The starting design is a 90-residue helical minibinder that lays its first and third helices against a bacterial BrnT family toxin. All structures and outcomes here are computed predictions, and none has been measured.

Target: MDYEWDPRKAAHNLSKHGVDFADAVVALEDENALTIEDRDSGELRFKTLGMGPYLKVLYVVHAERGNNRIRIISARRATRREIRQYYQGLDHHG

Starting binder: MSPFRYAAEYLSPEFRERVKSMSRVQLRIAYHLAKTLVRIALREKRDDPRVASWVEEFEELRRRYESASREEQAEIVLQLFALAIRIASA

Predicted starting complex, target first:
Amino acid sequence: MDYEWDPRKAAHNLSKHGVDFADAVVALEDENALTIEDRDSGELRFKTLGMGPYLKVLYVVHAERGNNRIRIISARRATRREIRQYYQGLDHHG
Amino acid sequence: MSPFRYAAEYLSPEFRERVKSMSRVQLRIAYHLAKTLVRIALREKRDDPRVASWVEEFEELRRRYESASREEQAEIVLQLFALAIRIASA
Repeated sequence: MDYEWDPRKAAHNLSKHGVDFADAVVALEDENALTIEDRDSGELRFKTLGMGPYLKVLYVVHAERGNNRIRIISARRATRREIRQYYQGLDHHG
Repeated sequence: MSPFRYAAEYLSPEFRERVKSMSRVQLRIAYHLAKTLVRIALREKRDDPRVASWVEEFEELRRRYESASREEQAEIVLQLFALAIRIASA
């Protein structure tokens, strides 16, 4: 699995949300991550709640590209409600 | 890309105390993060001749975790973070 992103969008995301896209990679690699389709966009995108570095739950928007590539579009810290959703998912998955 | 920029934090006395105070549920979460970091580090170092040895260390820690007390689970989690960092910095 290869990850890619637009460096300018990564810089804007870091400025806006304080989240490095490299940290989003850790959240996307989380075997307990919760992923759903993002129906709010015109292209096929996904929303993932996953555990990021230093035990911070992240909310990551990404698209799947051909050839096993994932494009990271945005990443932010999860809200309190989203953190609860992540932990509730752990109860069902393991 | 460097998900290991938190290496100093993971090795700090503050993080050690945080992990030692975790509940079993919190330790399970930390355990999965530590395993994720080890897997990422091993993938990045896949051509290093030490990979077989690092994999053996990883598997031993995983086996011990299953039957460990909460106190030992905390120590294993800390050793997994340290292992991930050692591999990544090799």

Residues belong to the binder unless marked as the target's. On helix 1, Arg5 pairs with target Asp20 and Asp23, while Tyr6 and Tyr10 lean on target Tyr54. Helix 3 covers target Val26, Met51 and Leu55 with nonpolar side chains and forms salt bridges to target Glu29 and Glu31. Each candidate is built on and compared with the reference, the best design so far.

## Candidate 1

Q: On helix 3, Gln26 has no steady contact and His32 hydrogen-bonds to target Glu31. How do Gln26→Pro and His32→Asn affect the predicted favourability of binding?

A: It goes down, and neither swap is kept. Asn32 only grazes target Glu31 and Asn32. The lost hydrogen bond could be responsible, as could proline straining the helix.

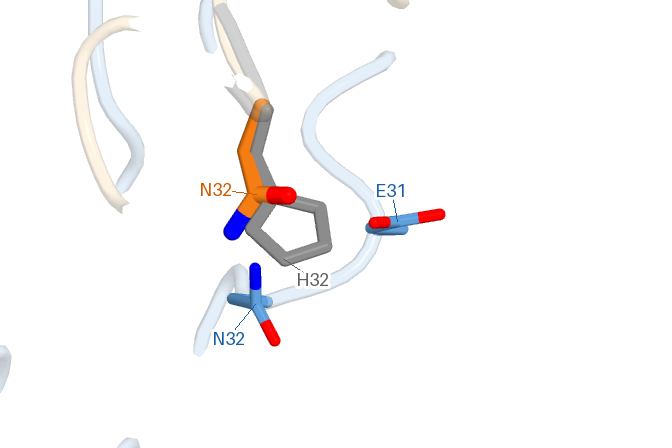
His32→Asn near target Glu31 and Asn32, with the old side chain gray, the new one orange and target residues blue. In every panel, a dashed line is a polar contact in that particular model; the description keeps to bonds found in a majority of the models.

## Candidate 2

Q: Tyr10 and Phe15 rest against target Tyr54, and Tyr10 hydrogen-bonds to its backbone. Good or bad for predicted binding: Tyr10→Leu with Phe15→Val?

A: Very bad, so the reference stands. Leu10 still touches target Tyr54 but has no hydroxyl for the bond, and Val15 loses contact. The smaller side chains probably enclose that ring less well.

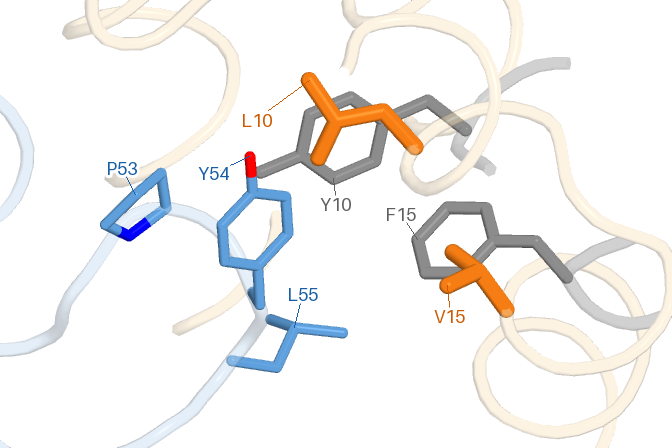
Tyr10→Leu and Phe15→Val near target Pro53, Tyr54 and Leu55.

## Candidate 3

Q: Val25, on helix 3, has no steady partner, while His32 bonds to target Glu31. Are Val25→Arg and His32→Asn likely to reinforce the interaction?

A: Yes, it is predicted to strengthen, and this becomes the reference. Arg25 lies against target Tyr87, hydrogen-bonds to its backbone and forms a salt bridge with target Asp91. That plausibly outweighs the bond lost at position 32, though neither swap is tested alone.

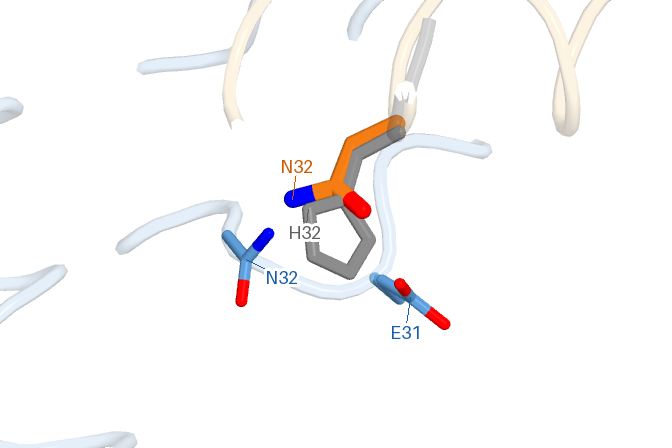
His32→Asn near target Glu31 and Asn32.

## Candidate 4

Q: Ala30, on helix 3, sits against target Leu55, and loop residue Asp48 has no steady contact. Is the Ala30→Met, Asp48→His variant predicted to bind more strongly?

A: No, far more weakly, and it is dropped. The binder shifts, neither new residue holds a contact, and Tyr10 and Phe15 stop packing against target Tyr54. Methionine's bulk may be hard to accommodate in this setting.

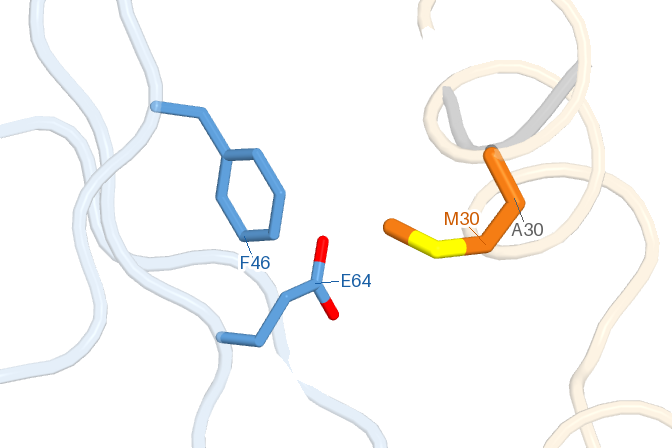
Ala30→Met with target Phe46 and Glu64, the old binder overlaid on the new pose.

## Candidate 5

Q: Consider Ala30→Met, beside target Leu55, with Glu56→Ala, off the interface on helix 4. Does the pair raise, lower or preserve predicted binding?

A: It lowers it sharply and is discarded. No reliable bound arrangement emerges, so there are no contacts to explain the loss.

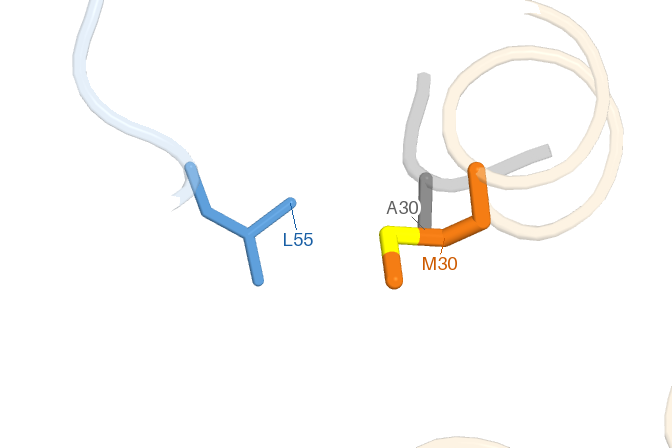
Ala30→Met near target Leu55.

## Candidate 6

Q: Ala30 touches target Leu55, whereas Tyr31 and helix 5's Glu71 have no steady partners. How does computed binding respond to Ala30→Met, Tyr31→Phe and Glu71→Asp?

A: It becomes much less favourable, and the reference holds. Met30 reaches target Leu55, but Pro3, Phe15 and Ile29 lose target Val26, Tyr54 and Met51 respectively, suggesting a poorer fit across the interface.

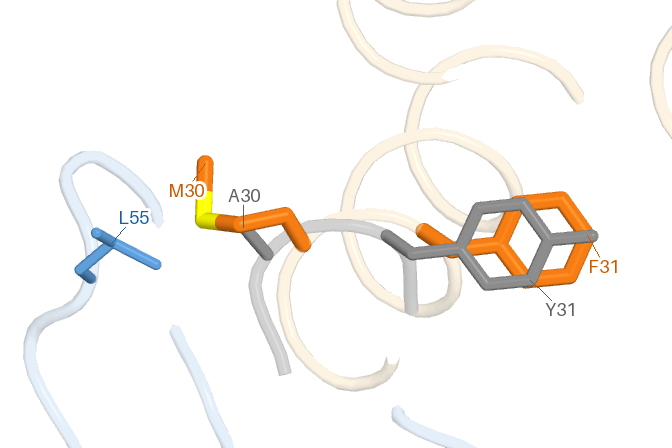
Ala30→Met and Tyr31→Phe near target Leu55.

## Candidate 7

Q: Of Leu11, Gln26 and Ala30, only the alanine steadily touches the target, at Leu55. Good or bad for modelled binding: Leu11→Ser, Gln26→Pro and Ala30→Met?

A: Very bad, and none is retained. The binder cannot be placed with confidence. Proline may disturb helix 3, but its effect is not separable from the others.

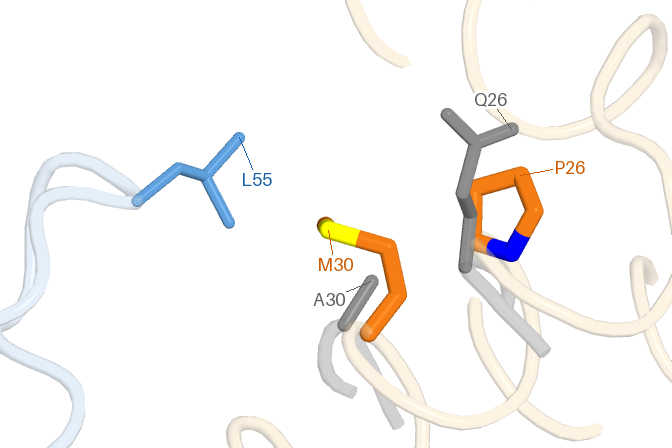
Ala30→Met and Gln26→Pro near target Leu55.

## Candidate 8

Q: Is the interaction likely to be reinforced by Ala30→Met, at target Leu55, plus Leu11→Ser and Glu71→Asp, both outside the contact surface?

A: No, it is predicted to be badly undermined, so the reference stays. Met30 meets target Leu55, but Tyr10 loses its hold on target Tyr54 and Pro3 leaves target Val26. Helix 1 may be seated less well.

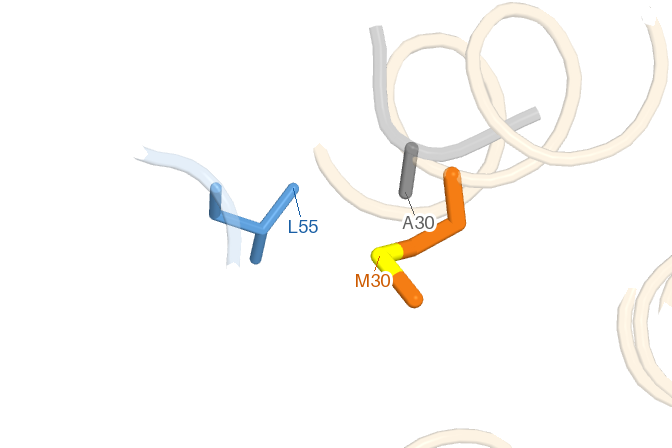
Ala30→Met beside target Leu55.

## Candidate 9

Q: Leu11 has no steady contact, and Ala30 rests on target Leu55. Is a variant with just Leu11→Ser and Ala30→Met predicted to bind more strongly?

A: No, much more weakly, and it is set aside. Met30 keeps target Leu55, while packing by Pro3, Tyr10 and Phe15 is lost. Candidate 8's decline therefore does not require Glu71→Asp.

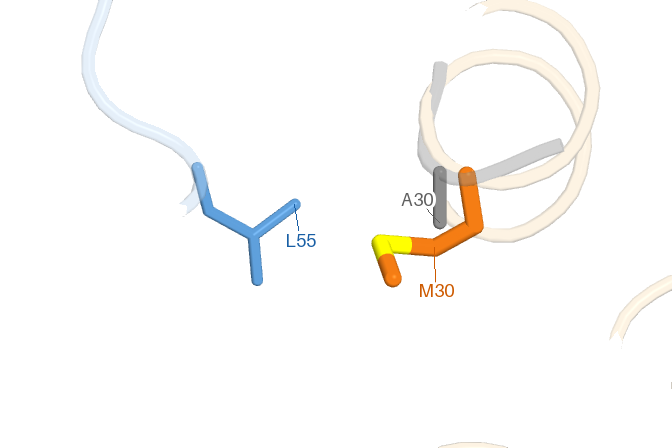
Ala30→Met with target Leu55.

## Candidate 10

Q: Pro3 touches target Val26, while loop residue Met22 grazes target Leu55 and Ala30 sits against it. Consider Pro3→Ser, Met22→Arg and Ala30→Leu. Do they raise, lower or preserve predicted binding?

A: They lower it greatly and are dropped. Only Leu30 keeps its contact, and the binder shifts, parting Glu9 and Tyr10 from target Tyr54. That displacement may explain the loss.

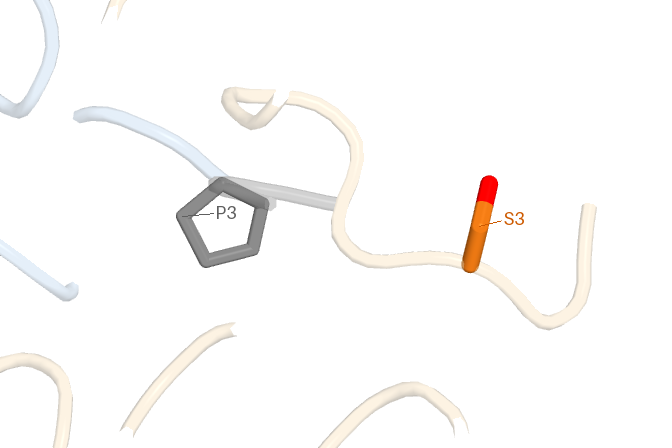
Pro3→Ser, the old binder overlaid on the new pose, with no target residue close enough to draw.

## Candidate 11

Q: Arg25 engages target Tyr87 and Asp91, and Leu33 nestles among target Met51, Pro53 and Leu55. How do Arg25→Met and Leu33→Phe affect the computed favourability of binding?

A: It falls steeply, leaving the reference unchanged. No dependable complex is predicted. Methionine cannot form the salt bridge, and phenylalanine may fit the nonpolar patch less well than leucine.

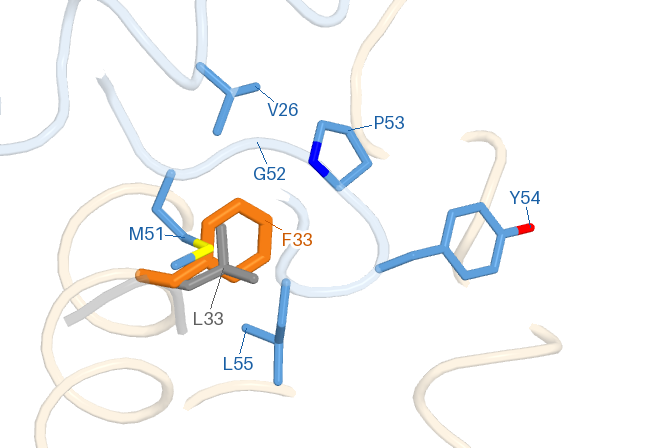
Leu33→Phe among target Val26, Met51, Pro53 and Leu55.

## Candidate 12

Q: Pro3 contacts target Val26, Ala30 contacts target Leu55, and Glu71 has no partner. Good or bad for predicted binding: Pro3→Ile, Ala30→Met and Glu71→Asp?

A: Good, and all three enter the reference. Met30 lies against target Leu55, while Ile3 and Asp71 make no steady contact. Tyr6 gains packing against target Asp23 and Val26 as Tyr10 leaves target Tyr54. Candidates 6 and 8 also carry Met30 and Asp71, so Ile3 may let helix 1 adjust to the methionine, although each of those has another swap too.

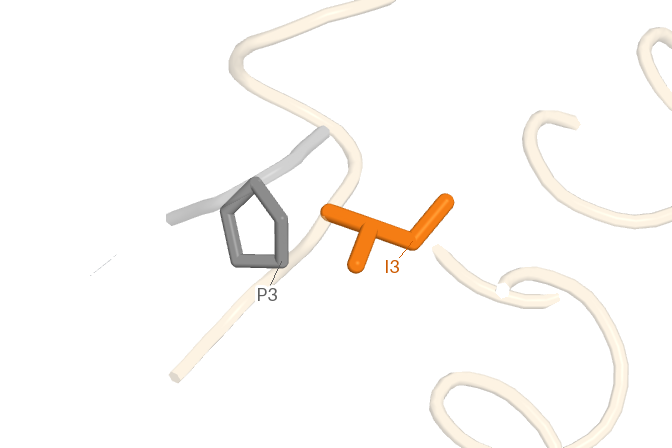
Pro3→Ile, the old binder overlaid on the new pose, with no target residue in drawing range.

## Candidate 13

Q: Arg5 pairs with target Asp20 and touches target Ala22, while Arg28 brushes target Gly94. Are Arg5→Asn and Arg28→Tyr likely to reinforce the interaction?

A: No, it is expected to weaken, and neither is kept. Asn5 and Tyr28 merely skim target Tyr54 and His93 respectively. Losing a positive charge beside an acidic patch is a plausible cause.

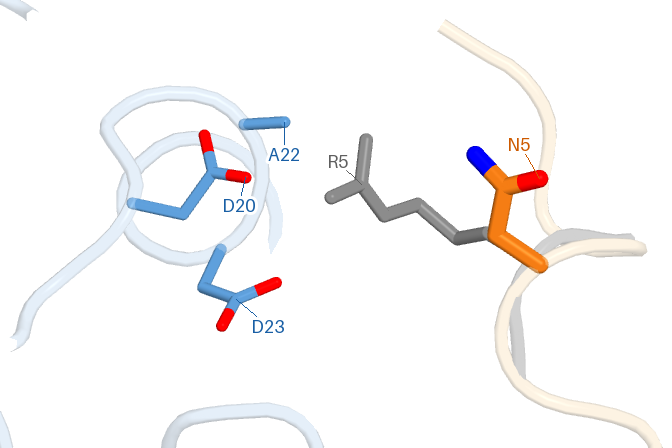
Arg5→Asn near target Asp20, Ala22 and Asp23.

## Candidate 14

Q: Tyr6 hydrogen-bonds to target Asp23 and fits against target Val26, Pro53 and Tyr54, while Arg43 pairs with target Glu29. Is the Tyr6→His, Arg43→His variant predicted to bind more strongly?

A: No, far more weakly, and it is rejected. It has no convincing docked position. Histidine is shorter than either residue and mostly neutral, so it probably replaces neither tyrosine's reach nor arginine's charge.

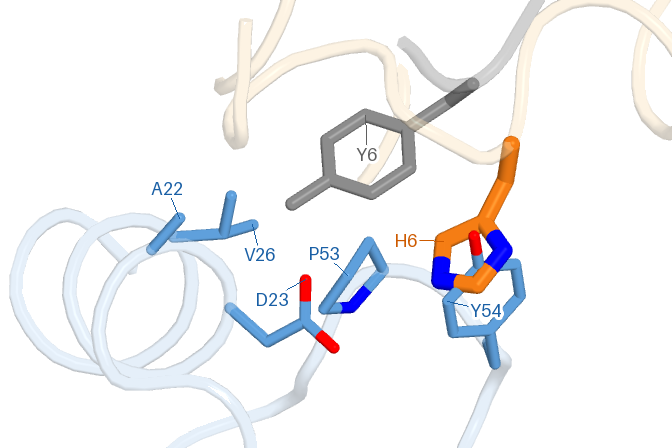
Tyr6→His overlaid on the earlier pose, near target Asp23, Val26, Pro53 and Tyr54.

## Candidate 15

Q: On helix 3, Met30 meets target Leu55 and Thr36 meets target Glu29. Consider Met30→Ile and Thr36→Tyr. Do they raise, lower or preserve modelled binding?

A: They lower it severely, and the reference stands. The binder's placement is uncertain, but the large tyrosine might crowd the interface, or branched isoleucine might fit poorly.

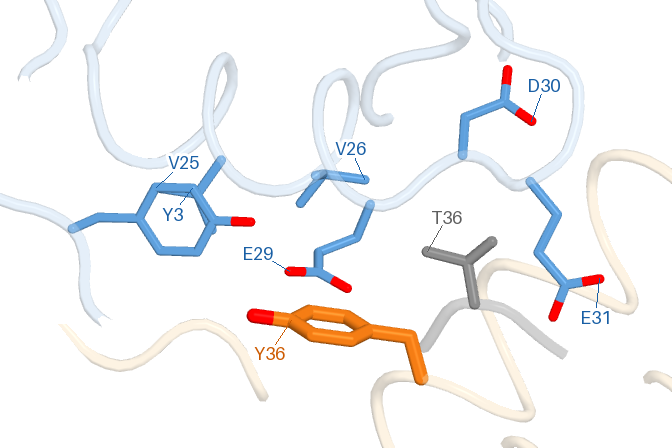
Thr36→Tyr near target Val26, Glu29, Asp30 and Glu31.

## Candidate 16

Q: Arg5 and Arg25 pair with target Asp20 and Asp91, and binder Asn32 grazes target Glu31 and Asn32. What happens to the predicted favourability of binding with Arg5→Tyr, Arg25→Leu and Asn32→Lys?

A: It drops a long way, and nothing carries forward. No trustworthy complex emerges. Removing both arginines probably costs more than the lysine can recover.

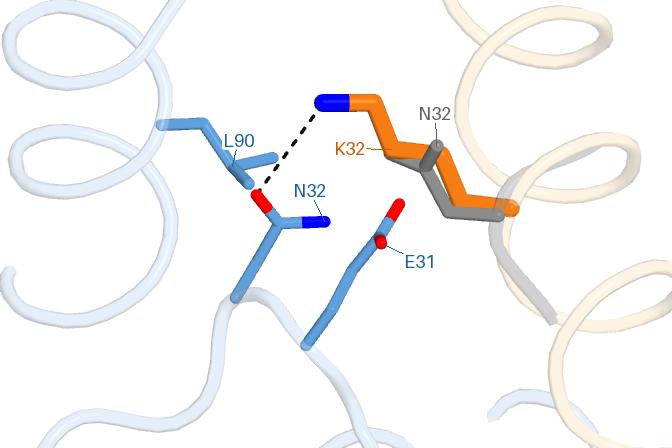
Binder Asn32→Lys near target Glu31, Asn32 and Leu90.

## Candidate 17

Q: Arg25 pairs with target Asp91, binder Asn32 brushes target Glu31, and Leu33 rests on target Pro53. Good or bad for computed binding: Arg25→Ser, Asn32→Phe and Leu33→Glu?

A: Bad, so the reference stays. Phe32 gains packing against target Glu31, but Ser25 has no partner and Glu33 only skims the surface around target Pro53. A carboxylate probably suits that nonpolar patch poorly, and the lost salt bridge may contribute.

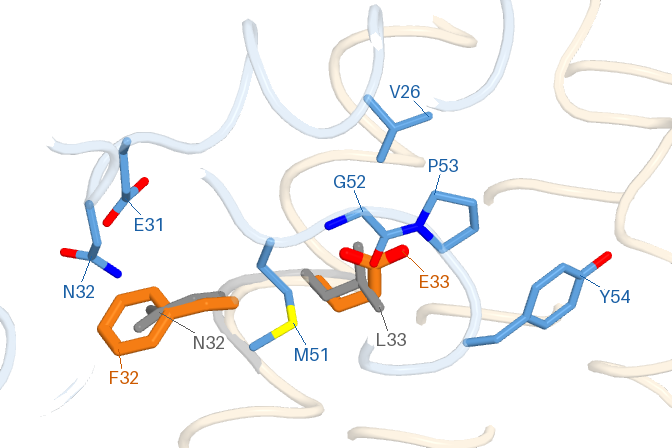
Leu33→Glu and Asn32→Phe near target Val26, Glu31, Met51 and Pro53.

## Candidate 18

Q: Neither Asp48, in a loop, nor Glu56, on helix 4, steadily touches the target. Are Asp48→His and Glu56→Ala likely to reinforce the interaction?

A: Yes, predicted binding improves, and this becomes the reference. Neither new residue touches the target steadily, so contacts do not explain the gain. Removing negative charge may ease longer-range repulsion from the acidic site. Each swap fared badly earlier alongside Ala30→Met, but with Pro3 still present.

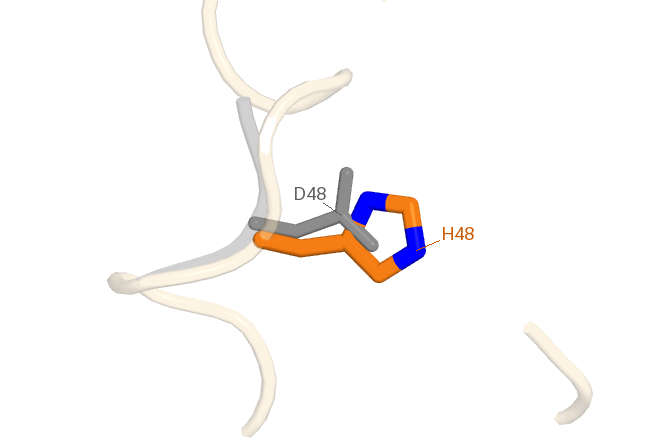
Asp48→His, with no target residue close enough to draw.

## Candidate 19

Q: On helix 3, Leu37 covers target Val26, and Arg39 lies along target Glu31 in a salt bridge. Is the Leu37→Lys, Arg39→Tyr variant predicted to bind more strongly?

A: No, far more weakly, and it is dropped. No reliable bound position is found. Putting a charge against valine and removing one beside glutamate could both be costly.

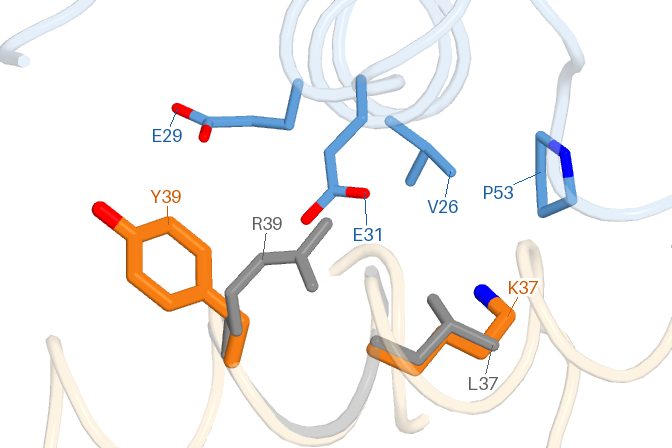
Arg39→Tyr and Leu37→Lys overlaid on the earlier pose, near target Val26, Glu29, Glu31 and Pro53.

## What the predictions favour

The best design is candidate 18, predicted to bind far better than the start, with a confidently modelled interface. It carries Pro3→Ile, Val25→Arg, Ala30→Met, His32→Asn, Asp48→His, Glu56→Ala and Glu71→Asp.

Final binder: MSIFRYAAEYLSPEFRERVKSMSRRQLRIMYNLAKTLVRIALREKRDHPRVASWVAEFEELRRRYESASRDEQAEIVLQLFALAIRIASA

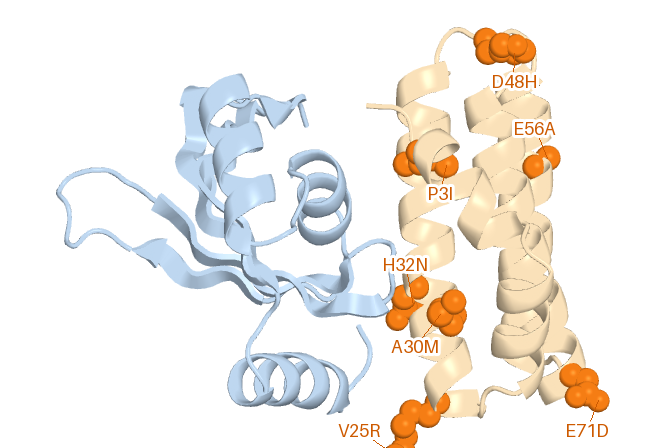
The final complex, with the target pale blue, the binder pale orange and side chains that differ from the start as orange spheres.

The predictions favour a nonpolar face on helix 3, with Ile29 on target Tyr87, Met30 on target Leu55, Leu33 on target Pro53, and Leu37 and Ile40 on target Val26. On helix 1, they favour tyrosine at position 6, which combines ring packing with a hydrogen bond to target Asp23, and at position 10, which now bonds to the backbone of target Pro53.

Around that core they favour positive charge, with Arg5, Arg39 and Arg43 facing target Asp20, Glu31 and Glu29, and less negative charge at positions 48 and 56. Arg25 also seems worth keeping, although its bridge to target Asp91 is not a steady contact in the final model.

They disfavour combinations that put charge at positions 33 or 37, remove the interface arginines or tyrosines, or introduce proline at 26 or a large ring at 36. Extra bulk at position 30 depends on context, succeeding only alongside Ile3 and Asp71. Because the swaps come in groups, each single-position preference remains an inference.